# Tuning a minibinder against a DUF1579 protein

The target is a DUF1579 domain-containing protein from Pseudoroseomonas.

Target sequence: MKTDIRDEHRWLHRLIGAWRFEGGCETEGEPSGRFEGRETVRGLGEAWIIGEGEGHSPEGQPHRSLMTLGYDPARGRFVGNFVSSMMTHQWVYEGGLSGETLVLDTMGPSFTGEDGLVAYQDIITFEADGVRRLTSRMRQNSGWKQVVEAVYRREG

Starting binder: MLTLTIKSLGIKVKLPDEIVEALKELTKEAAGYFPYWPFAQKEEKKAIKKLIKENNPEVPSEFLNEVLSDILSIFFKAVASGDEDFSSVLKYAQ

Here is the predicted structure of the unmutated complex.
């Protein structure tokens, strides 16, 4: 049985591997806060990837996460989700690729306490061999506000 | 009294000392939620937002969330940098 594997699926395969990450909240080029951890990304067949993340809070509590990403040719969109052991909100992704940059649109809780969901983008950019950047931004009335930046470096 | 410039909107926002102290306490506590601090403390944030509106009635309600988000970013950046007296917040003051 063969799956219709497109270049978009092959682009996602570049994420497969073991990664060390570090980042911060509310950065503009250099992290001002600190979080770190590791992510292992594997294929689920050729059409999907599964990323398992692990880090720790400052008090040493483990933080775990799971990401799924794929590409749906019938819709022409990247699709997936993200869940974390520290949140009950599932982040549901739809996105598009331009060159070395994948933009994943999603909805999530605000930083400011109101009920309901606000628009976010999680942006993945390959920068060099073994290096990729995650930028997360939240939609405000005046435009996009960057809220997270992290650098992932391939291990081994 | 602290008056901060909200760069994204080009406006100035007045923060009486009581609000400034609440922001310091809220952001110091938030460090324990890292990296998910932005999604915590909903009721405290609602209360601070209401006080900001009361002290800045000229700010349209539709921009109040963005105002609070920028203020929280300024204060959290001080905490993340180990700035215990929040002196770095003055860079945004009038």

None of these binders was made or assayed, so every structure and binding effect here is a prediction.

## 1. A31R, W37K, K42T

In the starting binder, the first baseline, A31 grazed the target's P58, W37 rested on C25, and K42 lay against G113. Predicted affinity held about level, and the baseline stayed. R31 and T42 kept their predecessors' contacts, while K37 found no lasting partner, suggesting that the tryptophan was dispensable.

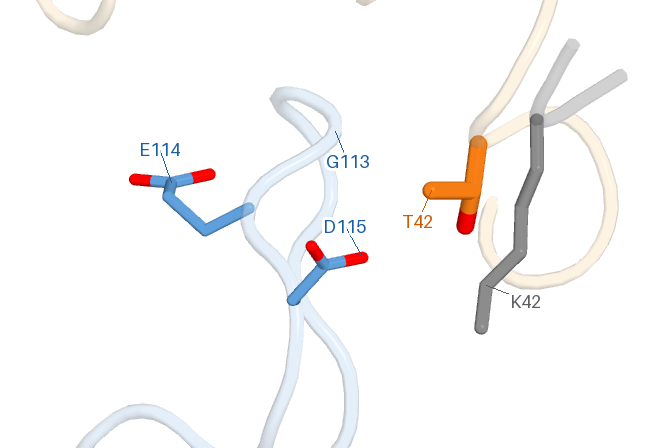
K42T near target G113, E114 and D115, with the old side chain gray, the new one orange and target residues blue. Here and below, any dashes link polar atoms that lie close in one sampled model; the text counts only contacts that most of the models share.

## 2. F39M, E62F, E66M

Binder F39 sat against the target's M87 and P109. E62 hydrogen-bonded through its backbone to target N141, and E66 leaned on Q140 and hydrogen-bonded to S142. The swaps were predicted to impair binding severely, leaving no reliable bound structure. Methionine cannot reproduce glutamate's hydrogen bonds, which may explain part of the loss.

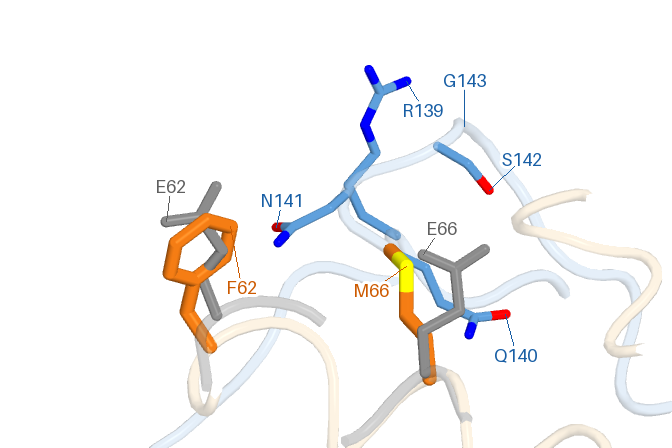
E62F and E66M overlaid on the baseline's pose, near target Q140, N141 and S142.

## 3. F39Y, K46R, S69E, D70Q

Alongside F39, this design changed helix 3's K46, salt-bridged to target D115, and helix 4's S69 and D70. S69 skimmed the target's T112, M138, Q140 and K145, and D70 paired with K145. Predicted affinity fell steeply, and the binder's placement became uncertain. Removing D70's charge or crowding position 69 could each have contributed.

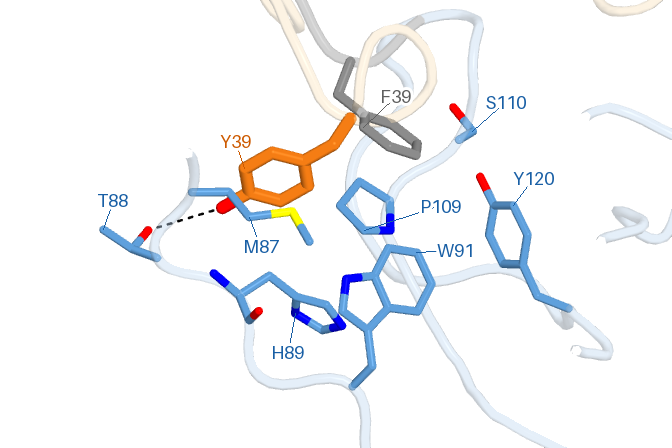
F39Y among target M87, H89, W91 and P109.

## 4. W37K, K49Q, E62Q, E66Q

W37K returned with three swaps to glutamine. Binder K49 had formed a salt bridge with target E114 and a hydrogen bond to T112's backbone, while E62 and E66 held the N141–S142 loop. The set was predicted to be very harmful, with no trustworthy pose. Since design 1 tolerated W37K, the neutralized charges were the likelier culprits.

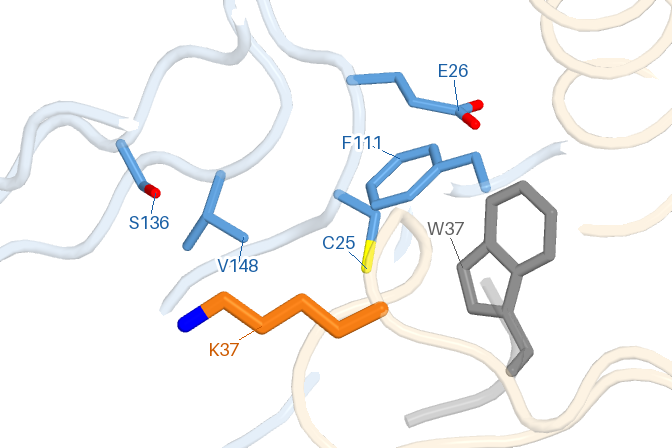
W37K overlaid on the baseline's pose, near target C25, E26 and F111.

## 5. L9I, F39N, F63H, E66R

Binder L9 brushed the target's S142 and F63 rested on N141, while F39 covered M87 and P109 and E66 bonded to S142. Predicted affinity dropped sharply, and no dependable complex emerged. Asparagine probably suited the greasy M87–P109 patch poorly, and arginine reversed the charge at 66, but their effects could not be separated.

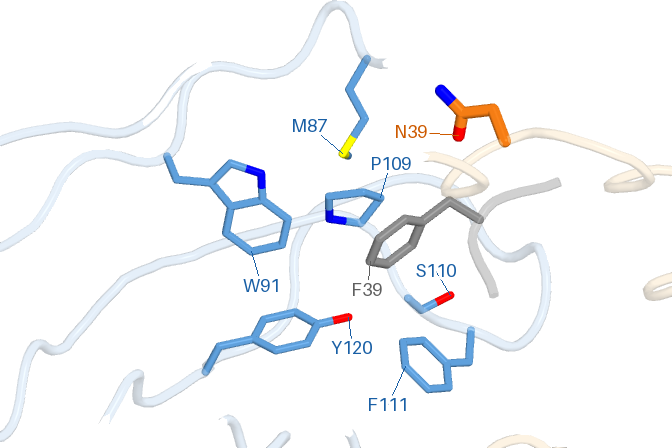
F39N overlaid on the baseline's pose, near target M87, P109 and F111.

## 6. E62N, S69D

Both positions lay on helix 4, where E62's backbone bonded to target N141 and S69 lightly met the surface around Q140 and K145. The pair was predicted to impair binding, and the pose was uncertain. An acid at 69 might have repelled the binder's own E66 and D70, though E62N could also have been responsible.

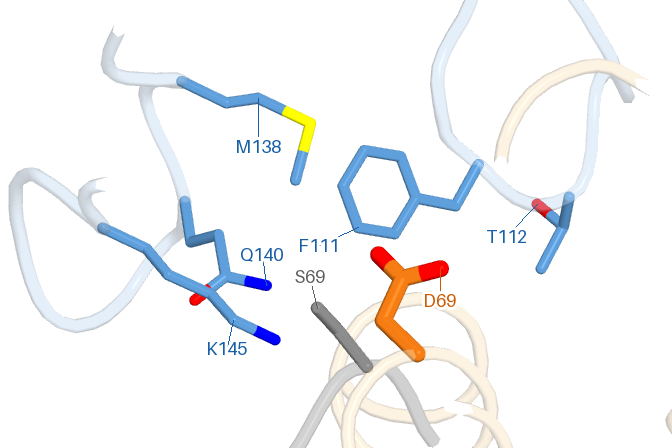
S69D beside target T112, M138, Q140 and K145.

## 7. K46D, N65T, E66Q, S73T

Each old residue had a polar partner on the target: K46 had D115, N65 had E114, E66 had S142, and S73 had K145. Changing them together was predicted to be highly harmful and gave no credible docking arrangement. In the old pose, D46 would have faced another acid, and the branched threonines may have strained helix 4.

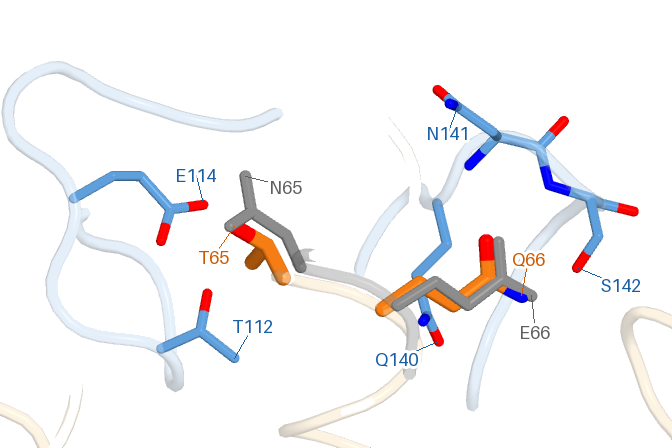
N65T and E66Q overlaid on the baseline's pose, near target E114, Q140 and S142.

## 8. L68F, A80M

On helix 4, L68 lay against target T112, and A80 only just reached S32 and G33. Predicted affinity rose, making this the new baseline. F68 stayed on T112, while M80 settled against target C25 and R34 and hydrogen-bonded to R34 through its backbone. The larger hydrophobic side chains plausibly filled spare room, although neither was tried alone.

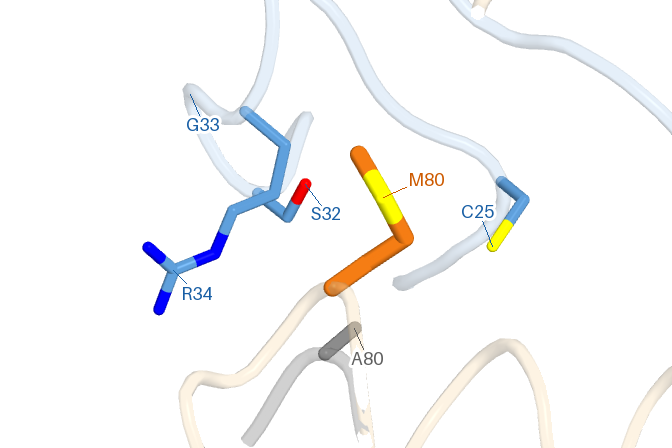
A80M beside target C25, S32, G33 and R34.

## 9. P35V, F68L, D70E

In this baseline, P35 had no stable target contact, F68 rested on target T112, and D70 paired with K145. The swaps were predicted to impair binding and were dropped. V35 picked up the target's F35, and L68 and E70 kept the same partners, but the binder's F39 lost target H89. The result fitted a preference for phenylalanine at 68 without isolating it.

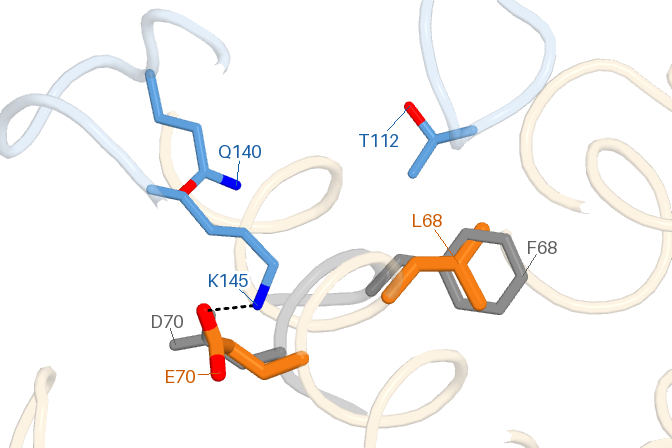
D70E and F68L near target T112, Q140 and K145.

## 10. G32P, S73D, K77A

The binder's loop residue G32 grazed target S57, S73 hydrogen-bonded to K145, and K77 formed a salt bridge with E26. This combination was predicted to improve binding and became the baseline.

The binder shifted on the target. P32 made a backbone-to-backbone hydrogen bond with target Q61, D73 formed a salt bridge with K145 and a backbone hydrogen bond to T27, and A77 nestled against T27. Proline may have stiffened the loop, while aspartate complemented the lysine's charge.

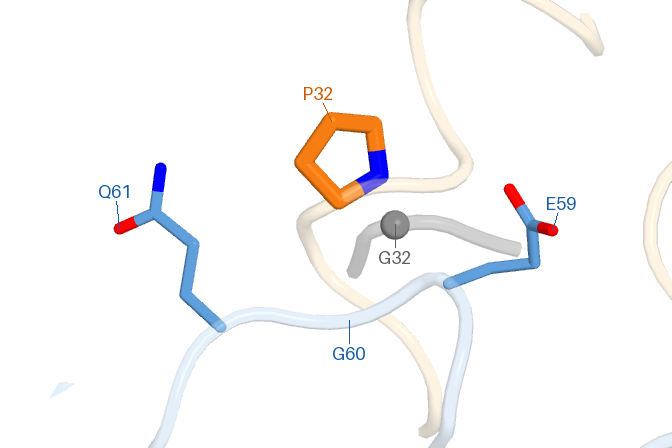
G32P beside target E59, G60 and Q61.

## 11. P32V, K91I

P32 carried the backbone bond to target Q61, whereas K91, on helix 5, had no consistent partner. Predicted affinity fell, so the baseline stood. V32 merely skimmed the target's S57, E59 and Q61, and I91 gained nothing. Losing proline's constraint on the loop was a plausible cause.

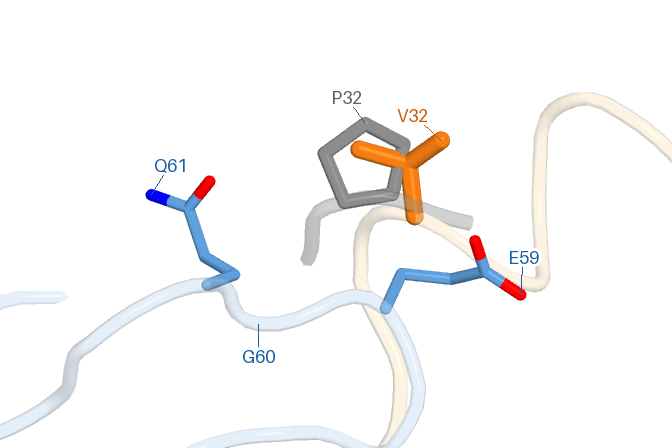
P32V beside target E59, G60 and Q61.

## 12. A31L, K42F, L72Q

Binder A31 lightly touched the target's E59 and G60, K42 now paired with D115, and L72 brushed F111 and T112. The swaps were predicted to be harmful and were set aside. L31 reached E59 and Q72 bonded to F111's backbone, but F42 could not keep the salt bridge, and P32's bond to Q61 vanished. Those losses may have outweighed the gains, though the starting binder had tolerated an uncharged residue at 42.

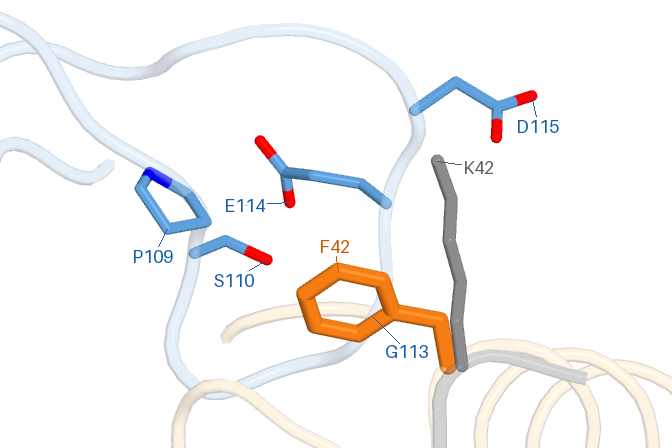
K42F near target G113, E114 and D115.

## 13. P35S, W37F, F39W, S61D

Here P35 rested on the target's F35, and F39 on M87, W91, P109 and F111. Binder W37 and S61 had no regular partners. Predicted affinity climbed, and all four swaps entered the baseline.

S35 hydrogen-bonded to target E59 through both side chain and backbone, and lay against M86. W39 covered M87, H89 and P109, F37 grazed F111, and D61 stayed clear. The binder's F34 also gained a backbone bond to E59, while P32 lost its bond to Q61. Unlike proline, serine can donate hydrogen bonds, which probably suited this acidic loop.

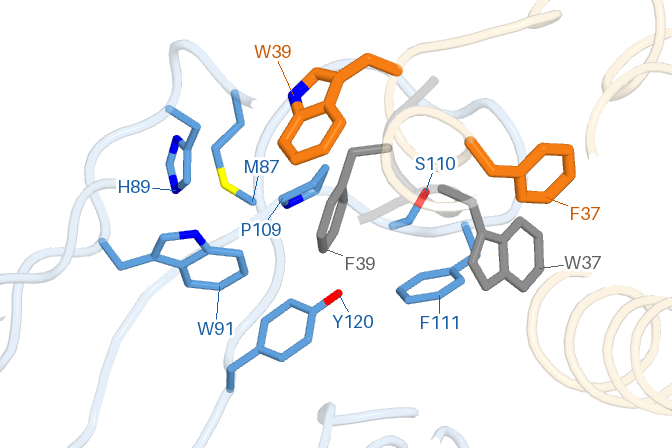
F39W and W37F near target M87, H89, P109 and F111.

## 14. F63Q, E66I, L72V, A77N

Along helix 4, F63 and E66 gripped the target's N141 and S142, L72 skimmed F111 and T112, and A77 sat against T27 and S32. The design was predicted to impair binding drastically, with no convincing placement. Isoleucine could not replace E66's side-chain hydrogen bonding, and asparagine may have crowded position 77.

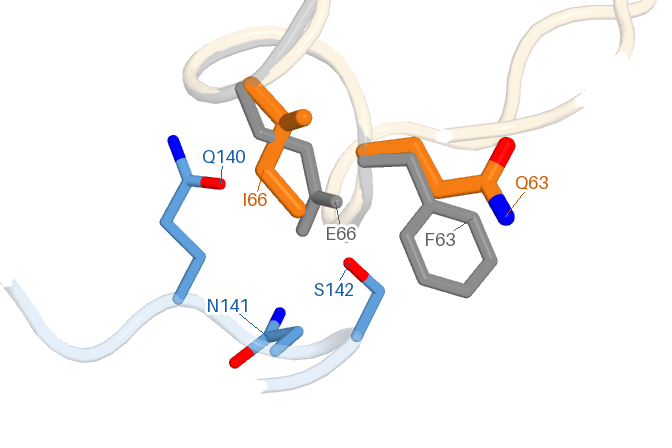
E66I and F63Q overlaid on the baseline's pose, near target Q140, N141 and S142.

## 15. F34N, K45Y, Y92S

Binder F34 lay across the target's C25, P58 and E59. K45 stretched along F111–G113, bonding to F111's backbone, and Y92 rested on E28. Predicted affinity plunged, and the pose could not be trusted. Shedding two aromatic rings and a lysine likely weakened several separate patches at once.

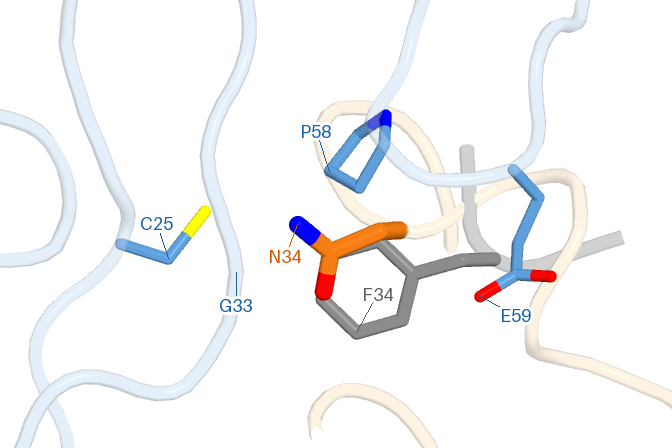
F34N near target C25, G33, P58 and E59.

## What this target wants

Design 13 was the best overall, with a confidently modelled interface and far better predicted binding than the start. It carried G32P, P35S, W37F, F39W, S61D, L68F, S73D, K77A and A80M.

Final binder: MLTLTIKSLGIKVKLPDEIVEALKELTKEAAPYFSYFPWAQKEEKKAIKKLIKENNPEVPDEFLNEVFSDILDIFFAAVMSGDEDFSSVLKYAQ

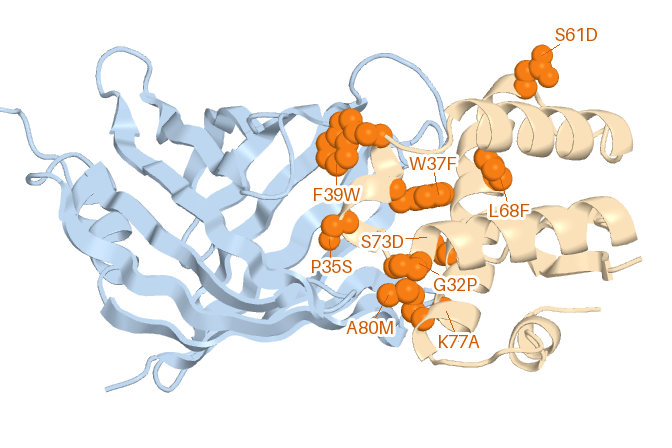
The final complex, with the target pale blue, the binder pale orange and the changed side chains as orange spheres.

Because swaps always came in groups, preferences at single positions remain inferences. On helix 2, the predictions favor an aromatic F34 against target C25 and P58, a hydrogen-bond donor at 35 for E59, and phenylalanine or tryptophan at 39 over M87 and P109. Proline suits position 32 just before it. On helix 3, they favor lysines at 42, 45 and 49, facing the backbone and acids of the target's F111–D115 loop.

Helix 4 appears to need mixed chemistry: E62, F63 and E66 at the target's Q140–S142, N65 at E114, and acids at 70 and 73 around K145. Bulky hydrophobic residues fit at 68 and 80, and a small alanine at 77.

The predictions argue most consistently against replacing E66, since every design that did so fared far worse. They also discourage acids at 69, small polar substitutes for the interface aromatics, and removing several polar contacts together.